# Reading a minibinder interface with SWIM-type zinc finger 7 associated protein 1

The starting design was a 63-residue minibinder that laid two helices against a helical surface of mammalian SWIM-type zinc finger 7 associated protein 1.

Target: MEALQRLLSLGAEVDGEGCAAGEGSGLLLRGEPGSGKTALLFAVALVAAGEGRGPVLFVARRALQSLPPVWKAGAARDPLRLQKIHFLYPPSLRELLQLLSSMHERAAQPPSLLLLDGIDEYLAETSGAQACAHLAALLVDTAAHFSGCSGSGCGLLVTMQGPAEAELEAAALQLAVLQRYLPTCLWLEPEPPDLAGAWPQHSEQCFRARLSSGPGFPKQEWCLSFGHDGEMAISQVSRQPSQHPPQKAESSSPS

Starting design: SRLAFFVKTMMKFIYFEYILDGAKYTDDELTDIFTDYVIMTFNDEDEIDELISMFRDSIDEIR

A model of the two together, with the target as the first chain:
Amino acid sequence: MEALQRLLSLGAEVDGEGCAAGEGSGLLLRGEPGSGKTALLFAVALVAAGEGRGPVLFVARRALQSLPPVWKAGAARDPLRLQKIHFLYPPSLRELLQLLSSMHERAAQPPSLLLLDGIDEYLAETSGAQACAHLAALLVDTAAHFSGCSGSGCGLLVTMQGPAEAELEAAALQLAVLQRYLPTCLWLEPEPPDLAGAWPQHSEQCFRARLSSGPGFPKQEWCLSFGHDGEMAISQVSRQPSQHPPQKAESSSPS
Amino acid sequence: SRLAFFVKTMMKFIYFEYILDGAKYTDDELTDIFTDYVIMTFNDEDEIDELISMFRDSIDEIR
């Protein structure tokens, strides 16, 4: 099973279904500004483009002014894979919905991966849960349609900024709606400042992510590493995050 | 066709969002709900009319 397929199925692993490849529709990726959500999407796009399956569709509201370092490294390593990554910039929610509604007829080849960076920028045009549900359903169905067209399937990865203090009631409702369609949600942790650029095993970059779960339970954390050879690896870090008090040292001697 | 894809997708969505919990809507009420979503995406009156017609022809599939 390829590392990308495992990433898209992480929710099934946690829920105790073991190694079952989820029929899960896709992955929602959240984090505060600066957590690396966009850089992770670029890294995943490069990996998918290198696997020799259909093109990668990268959707965002606007082009980046500054490309992430992982993209520059990938361009130097294998510039031909960049030609398989198609960037689409619908400027509004309506144009995004139009794009998704027609994508199955316009694509010359079924894509292997559909990426939407910044769904929150589109949802800012509405406070309504109905538009959010409609967009989420259309994203999932579009990826499912492409999966039916190819033997290798089509993944879906969506990012949403998740500000903790600015999570108003309307934004919480939209998130709950999104999770009905994208139940596997990862939260990206920012890189510690003292370790910036220091990655294990000669990796180009690592991302730390945890599943979004209730606050009273141990959280599973993952390291997503992208190597100089253009390969991705996923490793589980810990079931008990170091930030949580349940890891208090039971006095192993006296107890 | 792209209109058929949209209708198929929307029938699953409307079932999931409006029918699954046992709520009872008339065919006209479901058609109004569908129309509200169609106009989020489509501007052309002929396409909208065709979509509504296709939805009503298939509405029994979600009841």

Binder helix 1 ran from the target's Glu105 past Asp141 to Arg180 and Tyr181, while helix 2 reached from the target's Gln130 and His134 to Arg94 and Gln98. Every structure and binding outcome here came from computation rather than experiment. Each candidate was made by editing the reference, the best binder so far, and was compared with it.

## 1. Y37F

Y37F removed the hydroxyl from binder Tyr37, which rested on target Gln130 and His134. The change seemed to hurt predicted binding and was dropped. No reliable pose emerged, so a polar role for the hydroxyl remained a guess.

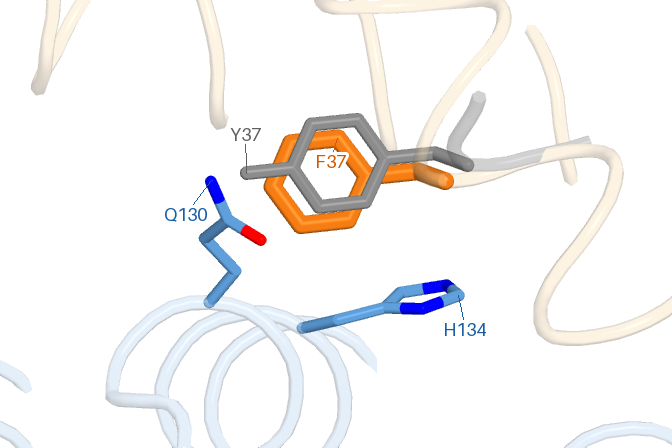
Y37F beside target Gln130 and His134, with the old side chain gray, the new one orange and target residues blue. Each close-up shows one of several predicted models, with close polar atoms joined by dashes; the text counts only contacts that most of the models share.

## 2. F5Y and I39M

F5Y altered a ring lying against target His104 and His145, and I39M a residue whose backbone hydrogen-bonded to target Arg94. With both edits, the complex was predicted to be less stable, and the reference stayed. The binder could not be placed with confidence, and neither edit could be blamed alone.

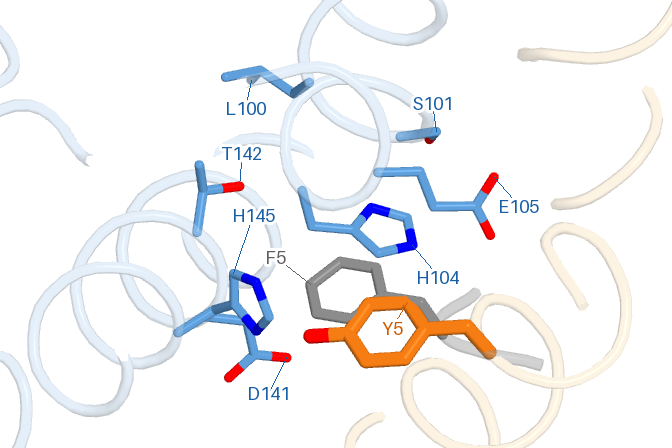
F5Y near target His104, Asp141 and His145.

## 3. R2E and F42I

R2E reversed a charge beside target Ser102 and Glu105, while F42I changed a loop residue that grazed target Arg94. Modelled binding was greatly diminished, and both were discarded. The pose was uncertain; repulsion from Glu105 was plausible, but R2E was never tested alone.

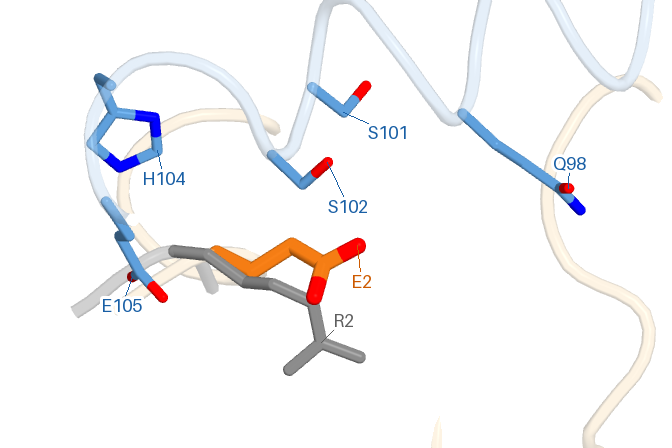
R2E near target Ser102 and Glu105.

## 4. F13L

F13L shrank binder Phe13, which touched target Ala133, His134, Ala137 and Tyr181. The change seemed to help predicted binding greatly, and this candidate became the reference. Leu13 touched only the two alanines, and binder Thr9 gained contact with Ala137. The smaller side chain probably let helix 1 seat better.

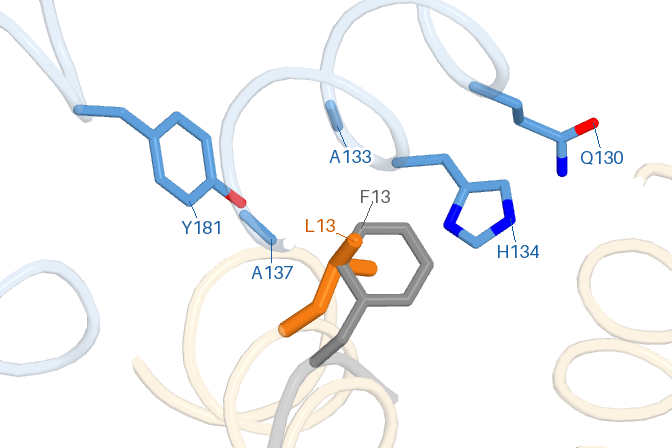
F13L among target Ala133, His134, Ala137 and Tyr181.

## 5. F5H

F5H replaced binder Phe5, now lying against target His104 and Asp141. With histidine there, the complex was expected to be far less stable, so phenylalanine stayed. The new ring touched only His104, and binder Thr9 and Thr41 each lost an interaction. A smaller, more polar ring apparently filled the site poorly.

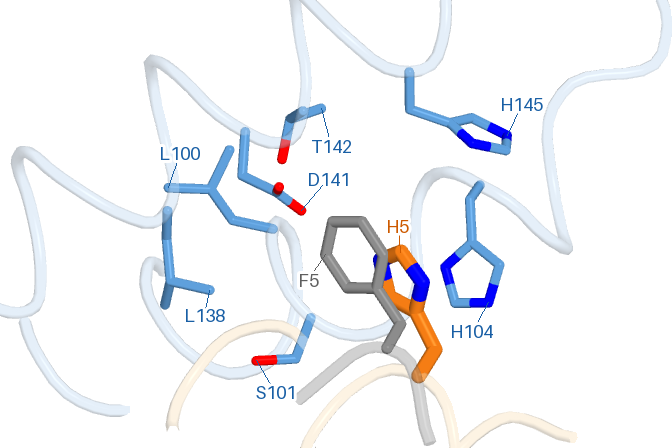
F5H near target His104 and Asp141.

## 6. L13W

L13W enlarged the binder side chain resting on target Ala133 and Ala137. Computed binding was sharply diminished, and leucine was retained. No dependable pose resulted, but leucine's advantage over both aromatic residues suggested limited room.

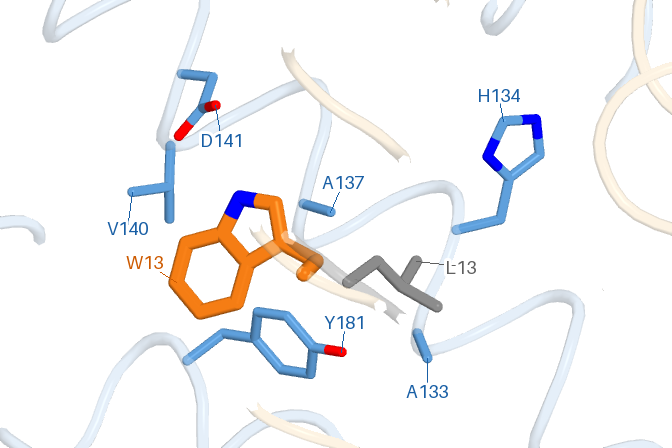
L13W near target Ala133 and Ala137.

## 7. T9E

T9E replaced binder Thr9, which nestled against target Ala137, Leu138 and Asp141 and hydrogen-bonded to the last. The change seemed to hurt badly in the prediction and was rejected. Glu9 touched only Asp141, and several contacts elsewhere disappeared. Trading a hydrogen bond for neighbouring negative charges was the likely cost.

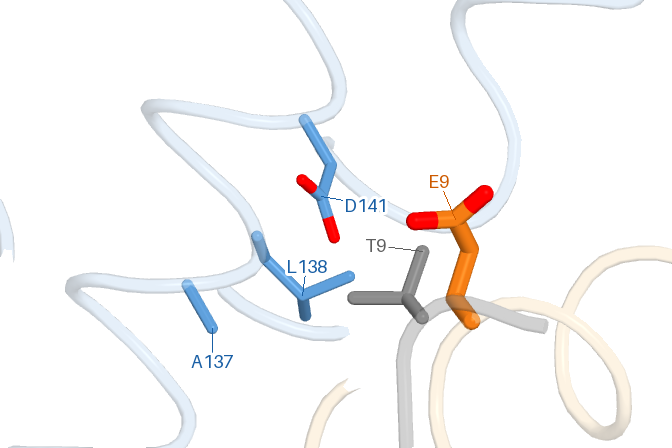
T9E beside target Ala137, Leu138 and Asp141.

## 8. K12A

K12A truncated binder Lys12, a salt-bridge partner of target Asp141. The resulting complex was predicted to be much less stable, so lysine stayed. Ala12 made no lasting target contact, suggesting that the charge pair mattered.

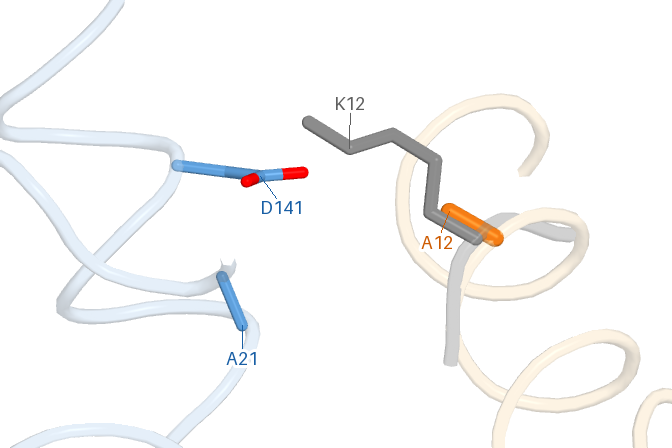
K12A with target Ala21 and Asp141.

## 9. L20K

L20K changed a binder loop residue that had no consistent target contact. Predicted binding was enhanced, and the edit joined the reference. Lys20 made no steady contact either, so direct interactions did not explain the gain.

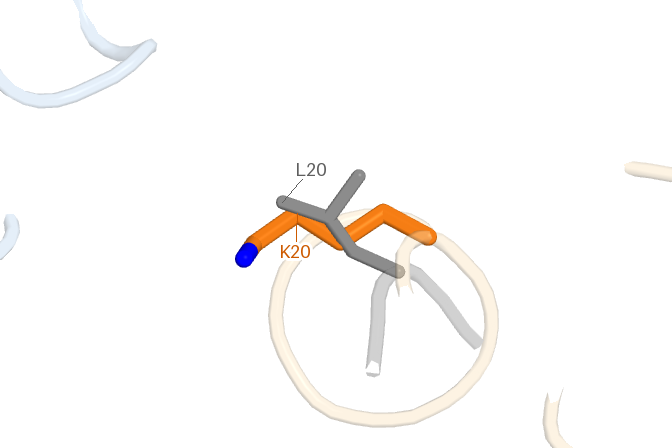
L20K, with no target residue close enough to draw.

## 10. F5K

F5K put a flexible, charged chain where binder Phe5 met target His104 and Asp141. The change seemed to hurt modelled binding severely and was dropped. Lys5 touched target His104 and His145 but formed no salt bridge with Asp141. As with histidine, the loss of a broad nonpolar ring probably mattered.

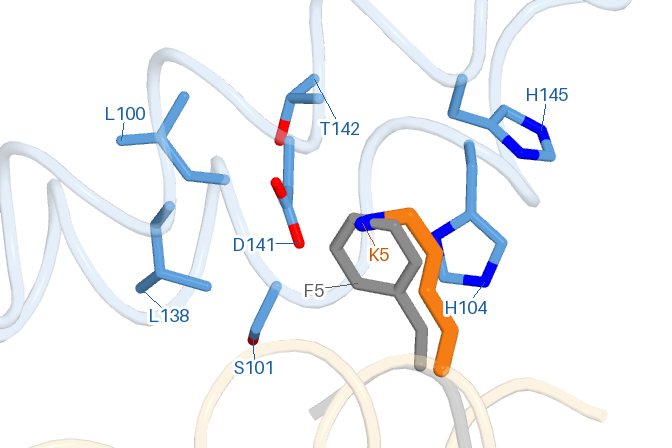
F5K near target His104, Asp141 and His145.

## 11. E17R and F42Y

E17R reversed the charge of binder Glu17, which touched target Ala133, paired with Arg180 and hydrogen-bonded to Tyr181. F42Y altered the loop residue skimming target Arg94. With both, the computed complex was far less stable, and neither was kept. Arg17 met target Asp141 and Tyr42 met target Gln130, indicating a shifted pose. Losing the Arg180 salt bridge may have contributed, though the edits were not separated.

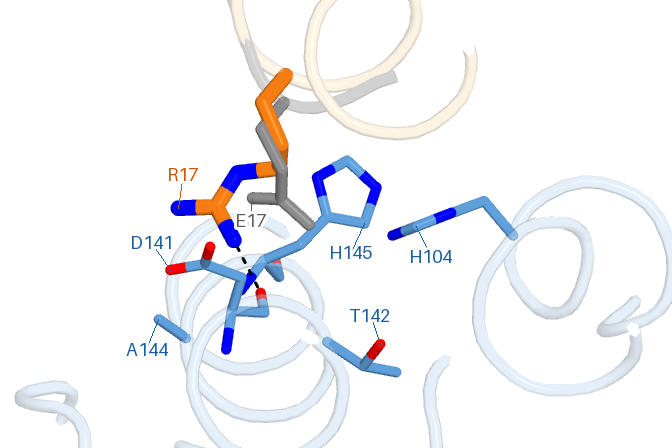
E17R near target Asp141 and His145, with the old binder laid onto the new pose.

## 12. F6D and L13F

F6D replaced a ring leaning on target His134, and L13F restored phenylalanine over target Ala133 and Ala137. Predicted binding was greatly diminished, and the reference stood. No trustworthy pose emerged. Candidate 4 had already disfavored Phe13, leaving the contribution of Asp6 unknown.

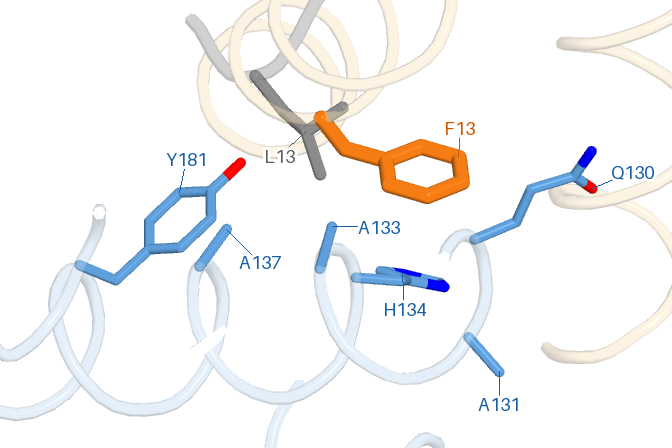
L13F near target Ala133, His134 and Ala137.

## 13. R2Y and F16K

R2Y changed a residue that touched target Ser102 and made a backbone hydrogen bond to Glu105. F16K replaced a ring lying on target Arg180 and Tyr181. The pair seemed to help predicted binding, and both entered the reference. Each new residue kept the old contacts, while Tyr2 added packing against Glu105 and Lys16 hydrogen-bonded to the Arg180 backbone. Either addition could have supplied the gain.

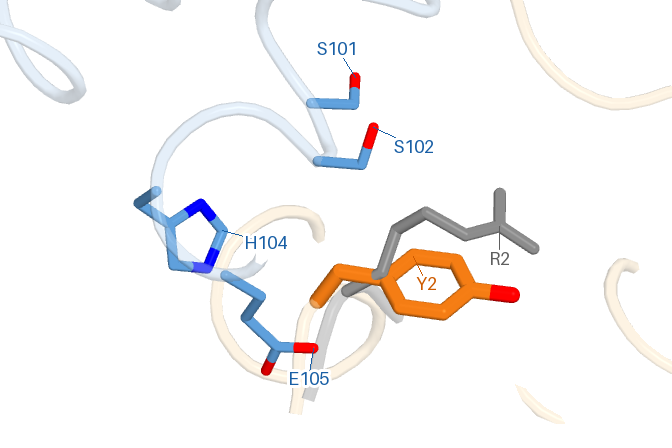
R2Y beside target Ser102 and Glu105.

## 14. D36P

D36P replaced binder Asp36, which only brushed target Gln130 from helix 2. With proline, the complex was expected to be about as stable as before, and the reference was unchanged. Pro36 remained just as peripheral, perhaps explaining the tolerance.

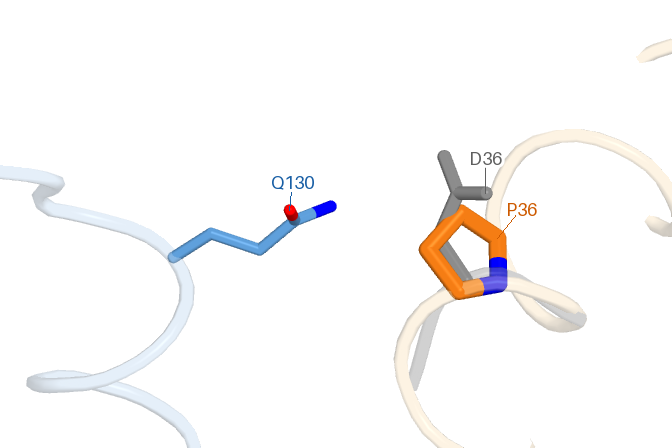
D36P near target Gln130.

## 15. Y2P

Y2P replaced binder Tyr2, which lay against target Ser102 and Glu105. Modelled binding was essentially unaffected, and tyrosine stayed. Pro2 still touched Glu105 but lost the backbone hydrogen bond and the Ser102 contact, suggesting that neither was essential.

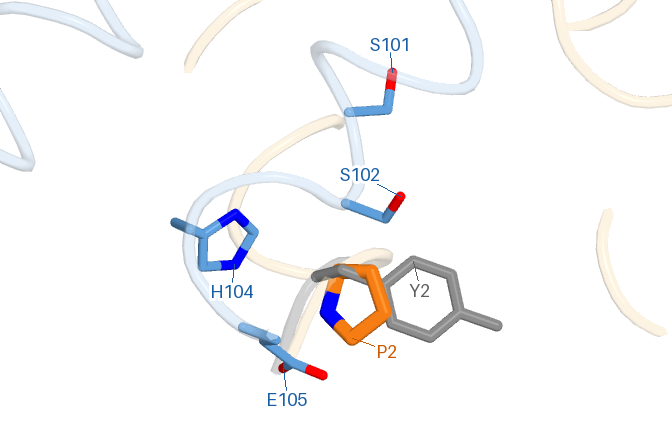
Y2P near target Ser102 and Glu105.

## 16. M40T

M40T shortened binder Met40, which spanned target Gln130, Ala131 and His134. The change seemed to do little to predicted binding and was not adopted. Thr40 retained the His134 contact and a backbone hydrogen bond to target Arg94, which may have sufficed.

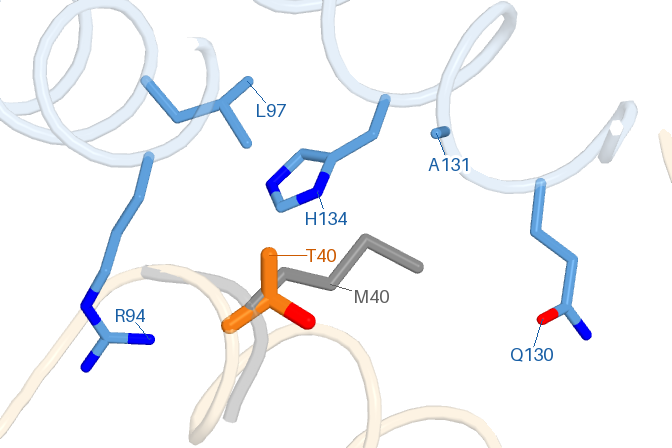
M40T among target Arg94, Gln130, Ala131 and His134.

## 17. E17D

E17D removed one methylene from binder Glu17, the partner of target Ala133, Arg180 and Tyr181. With aspartate, the complex was predicted to be far less stable, so glutamate stayed. Asp17 preserved the salt bridge and hydrogen bond but lost packing against Ala133 and Tyr181. Reach apparently mattered alongside charge.

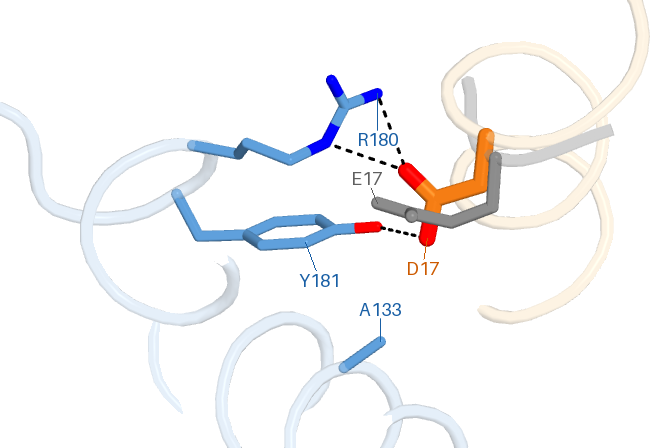
E17D beside target Ala133, Arg180 and Tyr181.

## What the predictions favored

The best design was candidate 13, carrying R2Y, F13L, F16K and L20K. It had a confidently modelled interface and was predicted to bind far better than the start.

Final design: SYLAFFVKTMMKLIYKEYIKDGAKYTDDELTDIFTDYVIMTFNDEDEIDELISMFRDSIDEIR

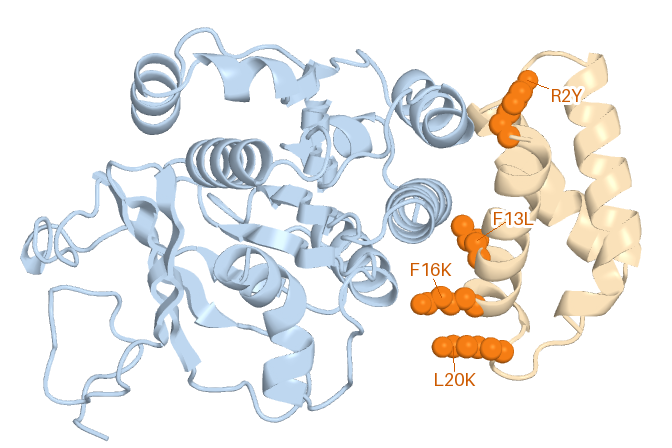
The final complex, with the target pale blue, the binder pale orange and side chains differing from the start as orange spheres.

The most sensitive binder positions lay on helix 1. The predictions favored a nonpolar phenylalanine at position 5 against target His104, and a moderately sized leucine at 13 over target Ala133 and Ala137. Target Asp141 was best served by a small hydrogen-bonding threonine at 9 and a positive lysine at 12, while target Arg180 and Tyr181 favored the full length of glutamate at 17. Lysine at 20 helped for no visible reason, and lysine at 16 was tested only together with tyrosine at 2.

On helix 2, tyrosine was preferred to phenylalanine at 37, and positions 39 to 41 supplied backbone hydrogen bonds to target Arg94 and Gln98. Proline at 2 or 36 and threonine at 40 were each tolerated. The predictions argued against polar replacements at 5, aromatic bulk at 13, an acid at 9, removing the charge at 12 and shortening the side chain at 17.